# Mutating an antibody Fv against a thiamine-binding domain protein

The target is a thiamine-binding protein domain-containing protein from Cellvibrionales.

Target sequence (residues named without a prefix): MQVTIDVSMYPFDKEFKAPIKKFISKINLHKDLEIETFPTSTVVQGDYWEAMEAIKDTISLCNDPPEKAVYVLKVIPDYEAM

Starting Fv (heavy chain H: and light chain L:, each numbered sequentially): VH: QVQLVQSGAEVKKPGSSVKVSCKASGGIFRLYKYSWVRQAPGQGLEWMGWILPYLDLTNYAQKFQGRVIITADESSNTAYMELNSLKSEDTAVYYCAKIYRGVNSITGEVSGNYFDIWGQGTMVTVSS VL: DIVLTQTPLSLPVSLGDQASISCRSSQSLLRRNGDERLHWYLQKPGQSPKLLIYKASNRASGVPDRFSGSGSGTDFTLKISRVEAEDLGVYFCSQSLNPKLYTFGAGTKLELK

This is the structural model for those sequences.
Amino acid sequence: MQVTIDVSMYPFDKEFKAPIKKFISKINLHKDLEIETFPTSTVVQGDYWEAMEAIKDTISLCNDPPEKAVYVLKVIPDYEAM
Amino acid sequence: QVQLVQSGAEVKKPGSSVKVSCKASGGIFRLYKYSWVRQAPGQGLEWMGWILPYLDLTNYAQKFQGRVIITADESSNTAYMELNSLKSEDTAVYYCAKIYRGVNSITGEVSGNYFDIWGQGTMVTVSS
Amino acid sequence: DIVLTQTPLSLPVSLGDQASISCRSSQSLLRRNGDERLHWYLQKPGQSPKLLIYKASNRASGVPDRFSGSGSGTDFTLKISRVEAEDLGVYFCSQSLNPKLYTFGAGTKLELK
């Protein structure tokens, strides 16, 4: 199943750029997914399980060391935004 | 309406560096990607890379990786392109351009992916 | 890299002529969402490029309807139904299939005979 997921990351720290750039760097290691970063979100497109696993793993990696943040996911099944 | 105004022409020696500026007005500077594209005399257009100022996020064409540094200053609404280790084949007009690319957060639709606004160009001449 | 081959490289015309410019891509520019990631720019003498056509067939704002784009996959065409003096210059096709990599055709110079 193909999916488009729009991921918005809101770090609690006022120095928000570094945590967001870390997420972008790590999620982009997933070469089987199409990934593009917009000003306020990153769009992930590809196989549903691969996309969700990539997001799950990237969030976990970005919380080591702990980084308090809110992640908002909009999941659009059977849709190709890109 | 967005406008892009570039710094003036430069003459450089081989092996030196050049830094070209691109000042944006009429829009929200930090929310657009700004690209650099060059054109050697009598030649076509060559994409060099882009920056998203909001995140200080860059992407460089492989040919220029290691030689180009693209930066932005939000306080002055200015993007910069620095090209190092200049050679005679780097003689060109250097353009900055705004990338039109967006996502509709309600519908999920992604639109654009082209250069909608261009600066006037900056001639860089590399000669011994 | 994706190579774009434009033909002809030079197109001499008289005002009022119909003009046709071809752009061929080394690989398909069709995205999964149905977009053709091929765009056209016009560079008038002494000026910077300006967007003319986006996504193969869509005219940019302010572009007259005498300009039309067509094609799909690997073969694309720009047509001008009646050439005017303001249309003279160099036409470039460009691809944006991968948003991290952009390439351009070599250009087609539209000039008076």
């Amino acid at each position: 199943m193909q999916v488009t997921i729009d991921v918005s990351m809101y770090p609690f720290d006022k120095e928000f750029k570094a945590p967001i750039k870390k997420f972008i760097s790590k999620i982009n290691l997933h070469k089987d997914l199409e990934i593009e970063t917009f000003p306020t979100s990153t769009v992930v497109q590809g196989d549903y399980w691969e996309a969700m696993e990539a997001i799950k793993d990237t969030i976990s990696l970005c919380n080591d060391p702990p980084e308090k943040a809110v992640y908002v996911l909009k999941v659009i099944p059977d849709y190709e935004a890109m | 309406q967005v406008q892009l105004v570039q710094s003036g022409a430069e003459v450089k020696k081989p092996g030196s560096s050049v830094k070209v500026s691109c000042k944006a007005s009429g829009g929200i500077f930090r929310l657009y990607k700004y690209s650099w594209v060059r054109q050697a005399p009598g030649q076509g257009l060559e994409w060099m890379g882009w920056i998203l100022p909001y995140l200080d996020l860059t992407n460089y064409a492989q040919k220029f990786q290691g030689r180009v540094i693209i930066t932005a200053d939000e306080s002055s609404n200015t993007a910069y392109m620095e090209l190092n280790s200049l050679k005679s084949e780097d003689t060109a007009v250097y353009y900055c351009a705004k990338i039109y690319r967006g996502v509709n957060s309600i519908t999920g639709e992604v639109s654009g992916n082209y250069f909608d606004i261009w600066g006037q160009g900056t001639m860089v001449t590399v000669s011994s | 890299d994706i190579v774009l081959t434009q033909t002809p490289l030079s197109l001499p015309v008289s005002l009022g002529d119909q003009a046709s410019i071809s752009c061929r891509s080394s690989q398909s520019l069709l995205r999964r969402n149905g977009d053709e990631r091929l765009h056209w720019y016009l560079q008038k003498p002494g000026q910077s490029p300006k967007l003319l056509i986006y996504k193969a067939s869509n005219r940019a704002s302010g572009v007259p309807d005498r300009f039309s784009g067509s094609g799909s996959g690997t073969d694309f065409t720009l047509k001008i139904s009646r050439v005017e003096a303001e249309d003279l210059g160099v036409y470039f096709c460009s691809q944006s299939l991968n948003p991290k990599l952009y390439t351009f055709g070599a250009g087609t110079k539209l000039e008076l005979k």

Every structure, and every gain or loss described here, is a computational estimate rather than a measurement.

## H:R101→N / H:V110→P / L:N33→R

What happens when CDR-H3 takes asparagine and proline, and CDR-L1 takes arginine?

Result: Predicted affinity is lower, so the starting design remains the incumbent, the best so far. H:N101 lacks the arginine's salt bridge to E36, and H:P110 keeps F38 and M82 but leaves A81. L:N33 hydrogen-bonds to the A81 backbone and rests against A81 and M82, whereas L:R33 finds no lasting partner. New hydrogen bonds elsewhere, to Y79 and E36, apparently do not compensate.

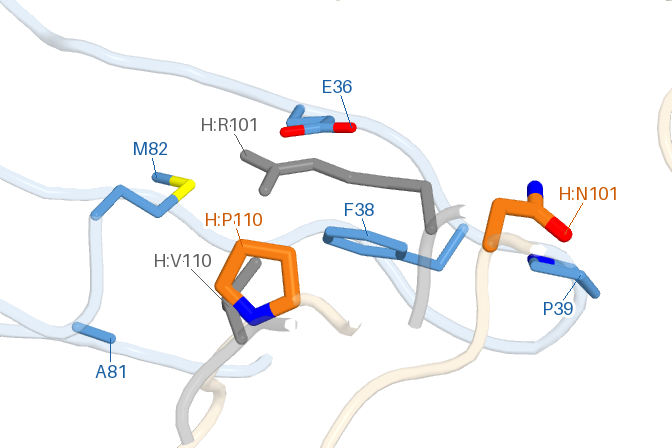
H:V110→P and H:R101→N near E36, F38 and M82, with old side chains gray, new ones orange and target residues blue. The close-ups each come from a single predicted structure, whose polar contacts are dashed; the text counts only contacts that most of the models share.

## H:G102→S / L:K100→Q

How do serine in CDR-H3 and glutamine in CDR-L3 fare?

Result: The modelled interface improves, and both mutations are carried forward. Their own contacts do not explain why: H:S102 only grazes F38, as glycine does, and L:Q100 merely brushes N28, to which lysine hydrogen-bonds. The benefit may be indirect. H:T107 now meets Y79, H:N113 bonds to E36, and H:R101 replaces H:K33 in bonding to the T37 backbone.

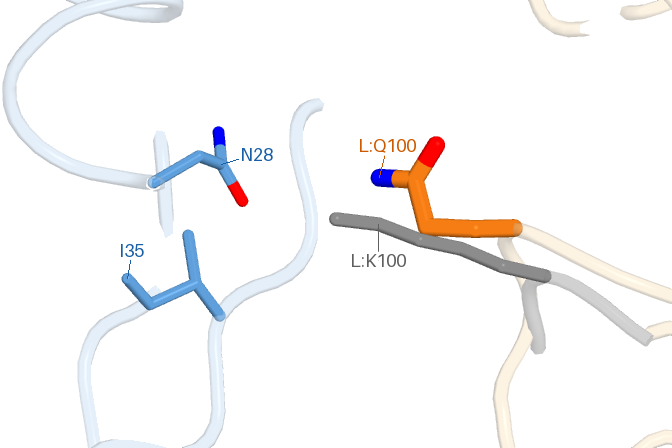
L:K100→Q beside target residues N28 and I35.

## H:R101→N / H:V103→R / H:G108→A

What if CDR-H3 carries its arginine further along and trades a glycine for alanine?

Result: Predicted affinity increases, making this the incumbent. Where valine touches only F38, H:R103 also lies against D6 and V43, forms a salt bridge with D6 and hydrogen-bonds to S41, though it approaches the positive K74. H:A108 adds packing against D6 and V43. H:N101 holds E36 by a hydrogen bond in place of the salt bridge, and H:K33 regains the T37 backbone. Fuller coverage of the target's strands probably helps, but no single mutation can be credited.

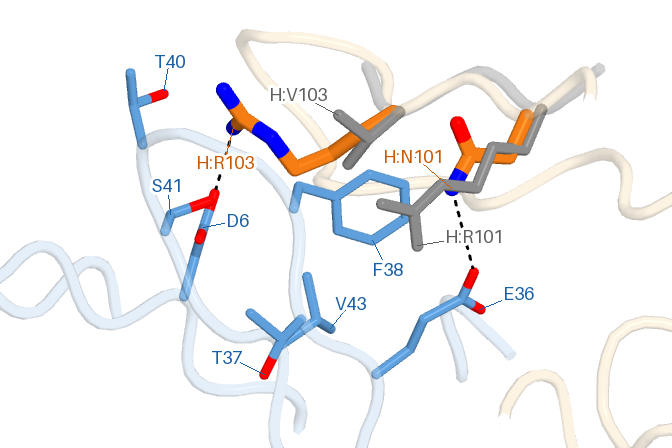
H:V103→R and H:R101→N with target residues D6, E36, F38, S41 and V43.

## H:K33→D / H:L55→P / H:S105→N

What follows from a CDR-H1 charge reversal, a CDR-H2 proline and a CDR-H3 asparagine?

Result: The variant is predicted to be strongly deleterious and is dropped. H:D33 loses the bond to the T37 backbone, as expected of a short side chain with no donor. H:P55 touches K17 and K21 as well as I20, but may constrain its loop. H:N105 keeps the backbone bond to K74, while neighbouring H:I106 loses its own.

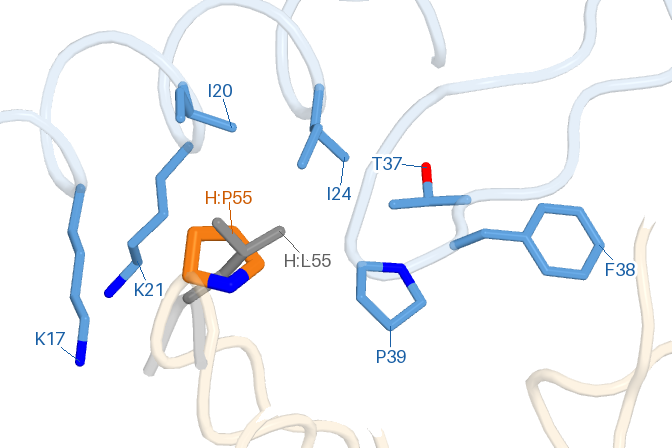
H:L55→P beside target residues K17, I20 and K21.

## L:R32→G / L:L97→Y / L:Y102→F

What comes of glycine in CDR-L1 with tyrosine and phenylalanine in CDR-L3?

Result: Predicted affinity is higher, and the variant becomes the incumbent. L:G32 gives up a salt bridge to E80 but retains the backbone bond to M82. Neither CDR-L3 position engages the target steadily, before or after. The effect may come through loop positioning, since L:Q100 gains a bond to the I35 backbone, H:V110 reaches V43, and H:T107 exchanges packing against Y79 for a backbone hydrogen bond.

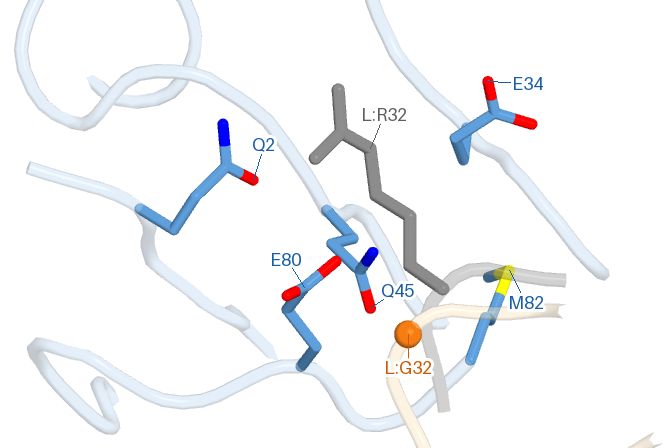
L:R32→G near target residues E80 and M82.

## H:Y54→W / H:L55→Q / H:N101→Q

How does a larger CDR-H2 ring combine with glutamines in CDR-H2 and CDR-H3?

Result: The modelled interface deteriorates sharply, and the incumbent stays. H:W54 keeps F16 and P39 and adds K17, while H:Q55 shifts from I20 to I24. Both bond to the P39 backbone, and H:Q101 preserves the asparagine's contacts. However, the backbones of H:P53 and H:D56 release K17 and K21, suggesting that CDR-H2 sits less well against the target's helix.

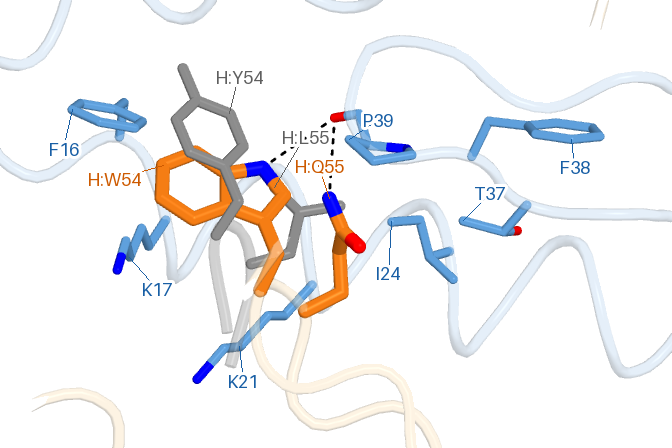
H:L55→Q and H:Y54→W with target residues F16, K17, I24 and P39.

## H:L52→H / H:L55→Y / H:A108→F

What do rings do in place of aliphatic side chains in CDR-H2 and CDR-H3?

Result: Predicted affinity is much lower, so none is kept. Each ring adds contacts: H:H52 bonds to the T37 backbone, H:Y55 spreads from I20 to I24, T37 and P39, and H:F108 reaches K74 and I76. Meanwhile H:K33 loses T37 and H:Y54 leaves F16. The added bulk may displace well-seated neighbours.

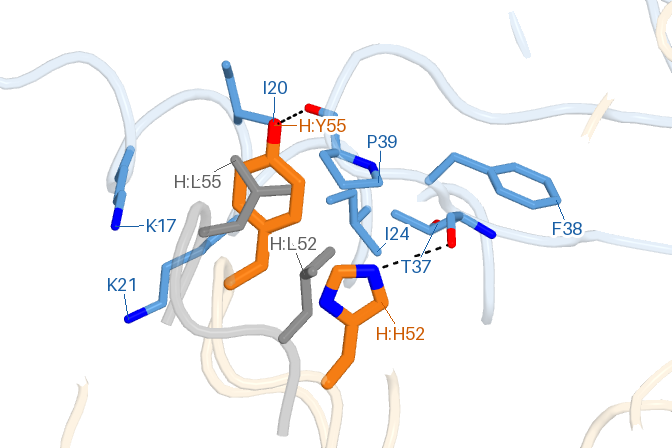
H:L55→Y and H:L52→H among target residues I20, I24, T37 and P39.

## H:K33→T / H:R103→P

What if positive charges in CDR-H1 and CDR-H3 become threonine and proline?

Result: Predicted affinity decreases steeply, leaving the incumbent in place. H:T33 no longer reaches the T37 backbone. H:P103 still touches F38 but loses the arginine's links to D6, S41 and V43. Both sites plausibly benefit from a long side chain tipped with a hydrogen-bond donor.

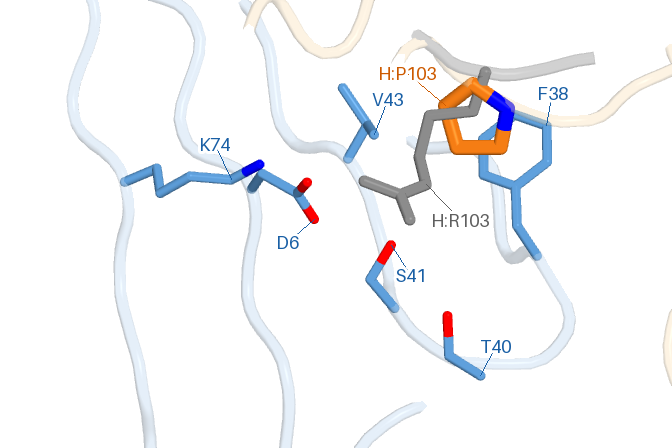
H:R103→P with target residues D6, F38, S41 and V43.

## H:V110→R / H:N113→R / L:G32→D

How does the design respond to more arginine in CDR-H3 and an aspartate in CDR-L1?

Result: This set is predicted to be highly deleterious and is not retained. Both arginines form salt bridges with E36, as does H:K33, which may crowd too much positive charge around one carboxylate. Position H:110 also loses its packing against V43. L:D32 bonds to Q45 but lies close to the negative E80, a likely source of repulsion.

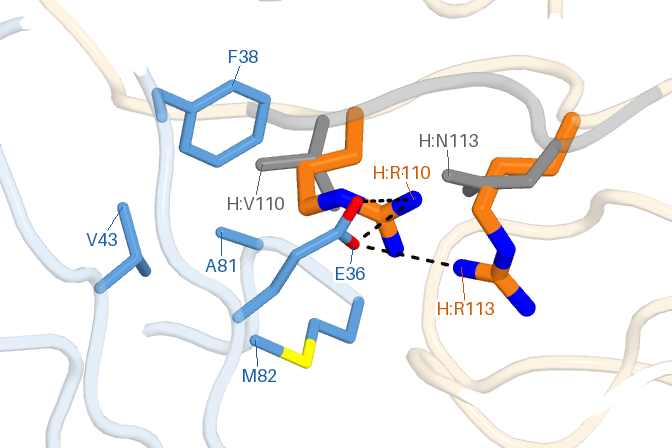
H:V110→R and H:N113→R around target residues E36, F38 and M82.

## H:K33→P / H:L55→V / L:Q100→G

What is the effect of smaller residues in CDR-H1, CDR-H2 and CDR-L3?

Result: The modelled interface deteriorates, and the incumbent stands. H:V55 meets I20 as leucine does. H:P33 drops the bond to T37, and L:G100 has no amide to bond with N28 and the I35 backbone. H:N101 also lets go of E36, so missing polar contacts are a reasonable explanation.

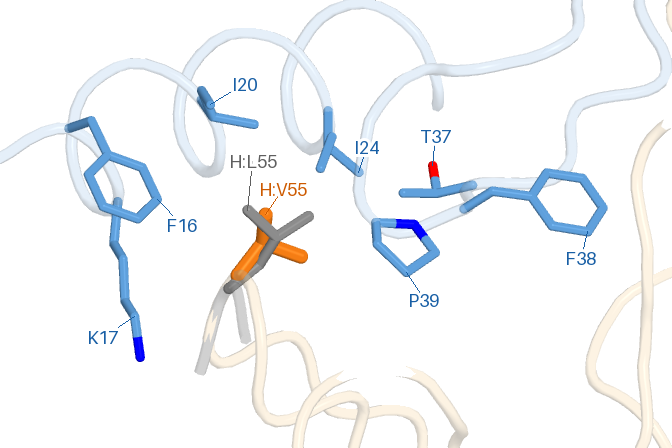
H:L55→V near target residues I20, I24 and P39.

## H:L55→Y / H:S105→W / L:N33→L

Where do aromatics in CDR-H2 and CDR-H3, plus leucine in CDR-L1, leave the design?

Result: Predicted affinity is far lower, and the variant is set aside. H:Y55 again spreads across the helix to T37 and P39, while H:L52 loses P39. H:W105 only keeps the existing backbone bond to K74. L:L33 is close to asparagine in size but lacks its amide, which may be why its hold on A81 and M82 disappears.

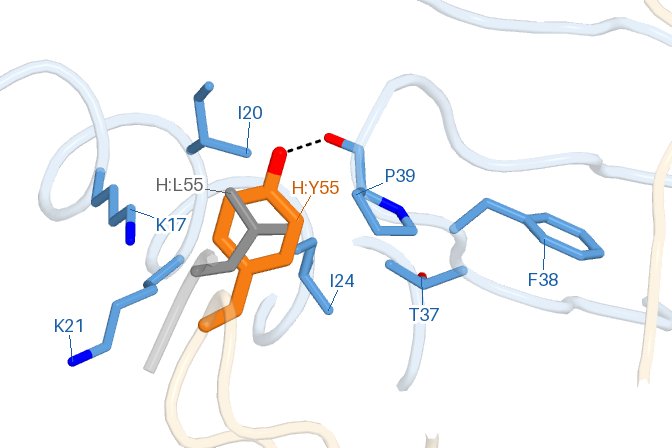
H:L55→Y with target residues K17, I20, K21, I24, T37 and P39.

## H:D56→S / H:T107→R / L:N33→L

What if that leucine comes instead with a CDR-H2 serine and a CDR-H3 arginine?

Result: The modelled interface deteriorates markedly, so nothing is carried forward. L:L33 again loses A81 and M82. H:S56 lacks the backbone bond to K21, and H:R107 retains the backbone bond to Y79 but not the one from threonine's hydroxyl. The design appears to loosen at both the helix and the C-terminal tail.

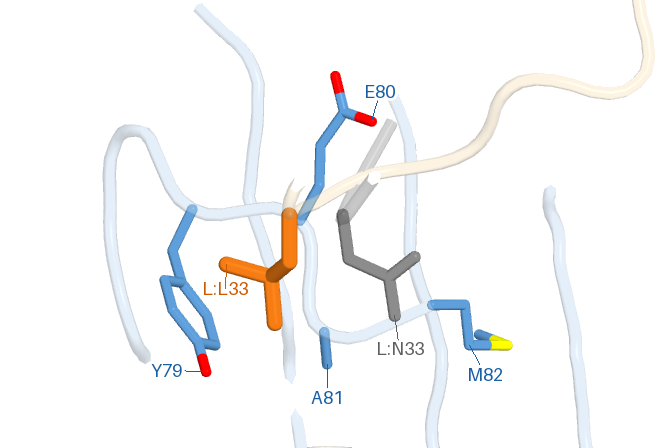
L:N33→L beside target residues Y79, E80, A81 and M82.

## H:L52→S / H:L57→I / H:S105→D

What happens when CDR-H2 leucines become serine and isoleucine, and CDR-H3 takes aspartate?

Result: Predicted affinity decreases greatly, and the incumbent is unchanged. The small, polar H:S52 leaves P39, and H:I57 keeps I24 but loses T37. H:D105 maintains the backbone bond to K74. Thinner packing around T37 and P39 may account for the drop, along with the lost bond from H:K33 to T37.

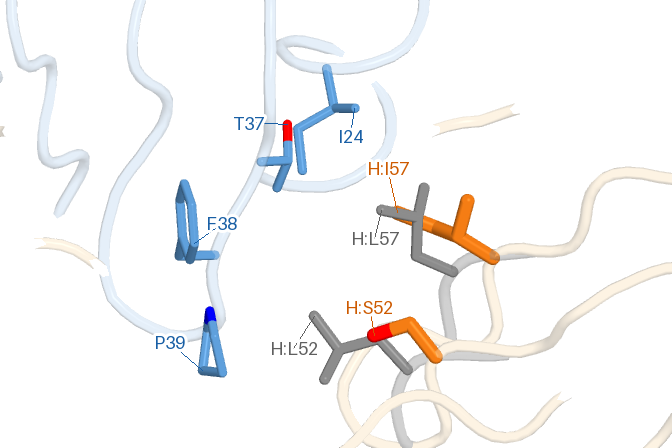
H:L57→I and H:L52→S with target residues I24, T37 and P39.

## H:Y54→H / H:S102→E

How do histidine in CDR-H2 and glutamate in CDR-H3 compare with the incumbent's residues?

Result: The pair is predicted to be deleterious and is discarded. The contacts offer little explanation: H:H54 still meets F16 and P39, and H:E102 only skims F38, though H:V110 loses V43. A smaller, more polar ring might cover the hydrophobic F16 less well.

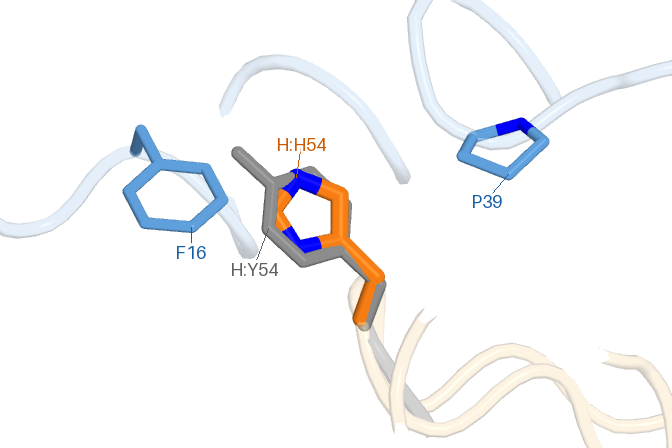
H:Y54→H against target residues F16 and P39.

## H:K33→L / L:R31→L / L:N33→M

What do hydrophobic side chains do at polar positions in CDR-H1 and CDR-L1?

Result: Predicted affinity is much lower, and the incumbent holds. H:L33 cannot supply lysine's bond to T37. L:L31 stays against M82 but forfeits the E34 salt bridge, and L:M33 touches E80 in place of A81 and M82. Nonpolar groups seem poor partners for these backbone and carboxylate oxygens.

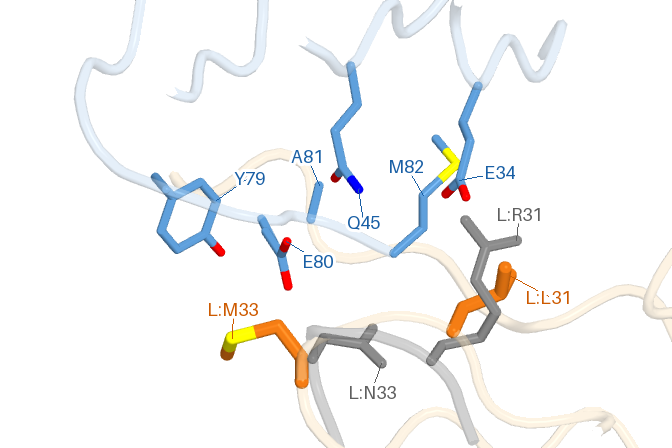
L:N33→M and L:R31→L near target residues E34, E80, A81 and M82.

## The final design

The best design carries H:R101→N / H:G102→S / H:V103→R / H:G108→A / L:R32→G / L:L97→Y / L:K100→Q / L:Y102→F. Its predicted affinity is far higher than that of the starting Fv, and its interface is modelled with confidence.

Final sequence: VH: QVQLVQSGAEVKKPGSSVKVSCKASGGIFRLYKYSWVRQAPGQGLEWMGWILPYLDLTNYAQKFQGRVIITADESSNTAYMELNSLKSEDTAVYYCAKIYNSRNSITAEVSGNYFDIWGQGTMVTVSS VL: DIVLTQTPLSLPVSLGDQASISCRSSQSLLRGNGDERLHWYLQKPGQSPKLLIYKASNRASGVPDRFSGSGSGTDFTLKISRVEAEDLGVYFCSQSYNPQLFTFGAGTKLELK

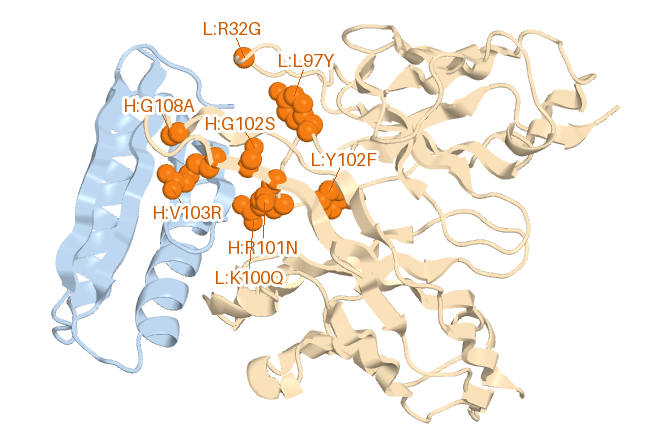
The final complex, with the target pale blue, the binder pale orange and the side chains that differ from the start as orange spheres.

## What this target wants from a binder

Mutations always come in groups here, so preferences at single positions are inferences.

On the target's strands, the predictions favor a CDR-H3 that covers F38 and V43 while satisfying nearby polar groups. H:R103 does both, reaching D6 and S41, with support from the compact H:A108 and H:V110. The neutral amides of H:N101 and H:N113 serve E36, while the longer H:K33 and L:Q100 reach the backbone at T37 and I35.

Between the helix and P39, they favor the original hydrophobic CDR-H2: H:L52 on P39, H:Y54 on F16 and P39, H:L55 on I20, and H:L57 on I24 and T37. The loop's backbone bonds to K17 and K21, and the framework's H:E74 pairs with K17.

At the C-terminal tail, they favor small polar side chains, with H:T107 bonding to Y79 and L:N33 to the A81 backbone. Alongside them, L:R31 rests on M82 and pairs with E34.

The predictions disfavor every variant that replaces H:K33, H:L55 or L:N33. They also argue against bulkier CDR-H2 residues, clustered positive charge at E36 and an acid beside E80. Extra contacts alone are a poor guide, so judge each new side chain together with what its neighbours lose.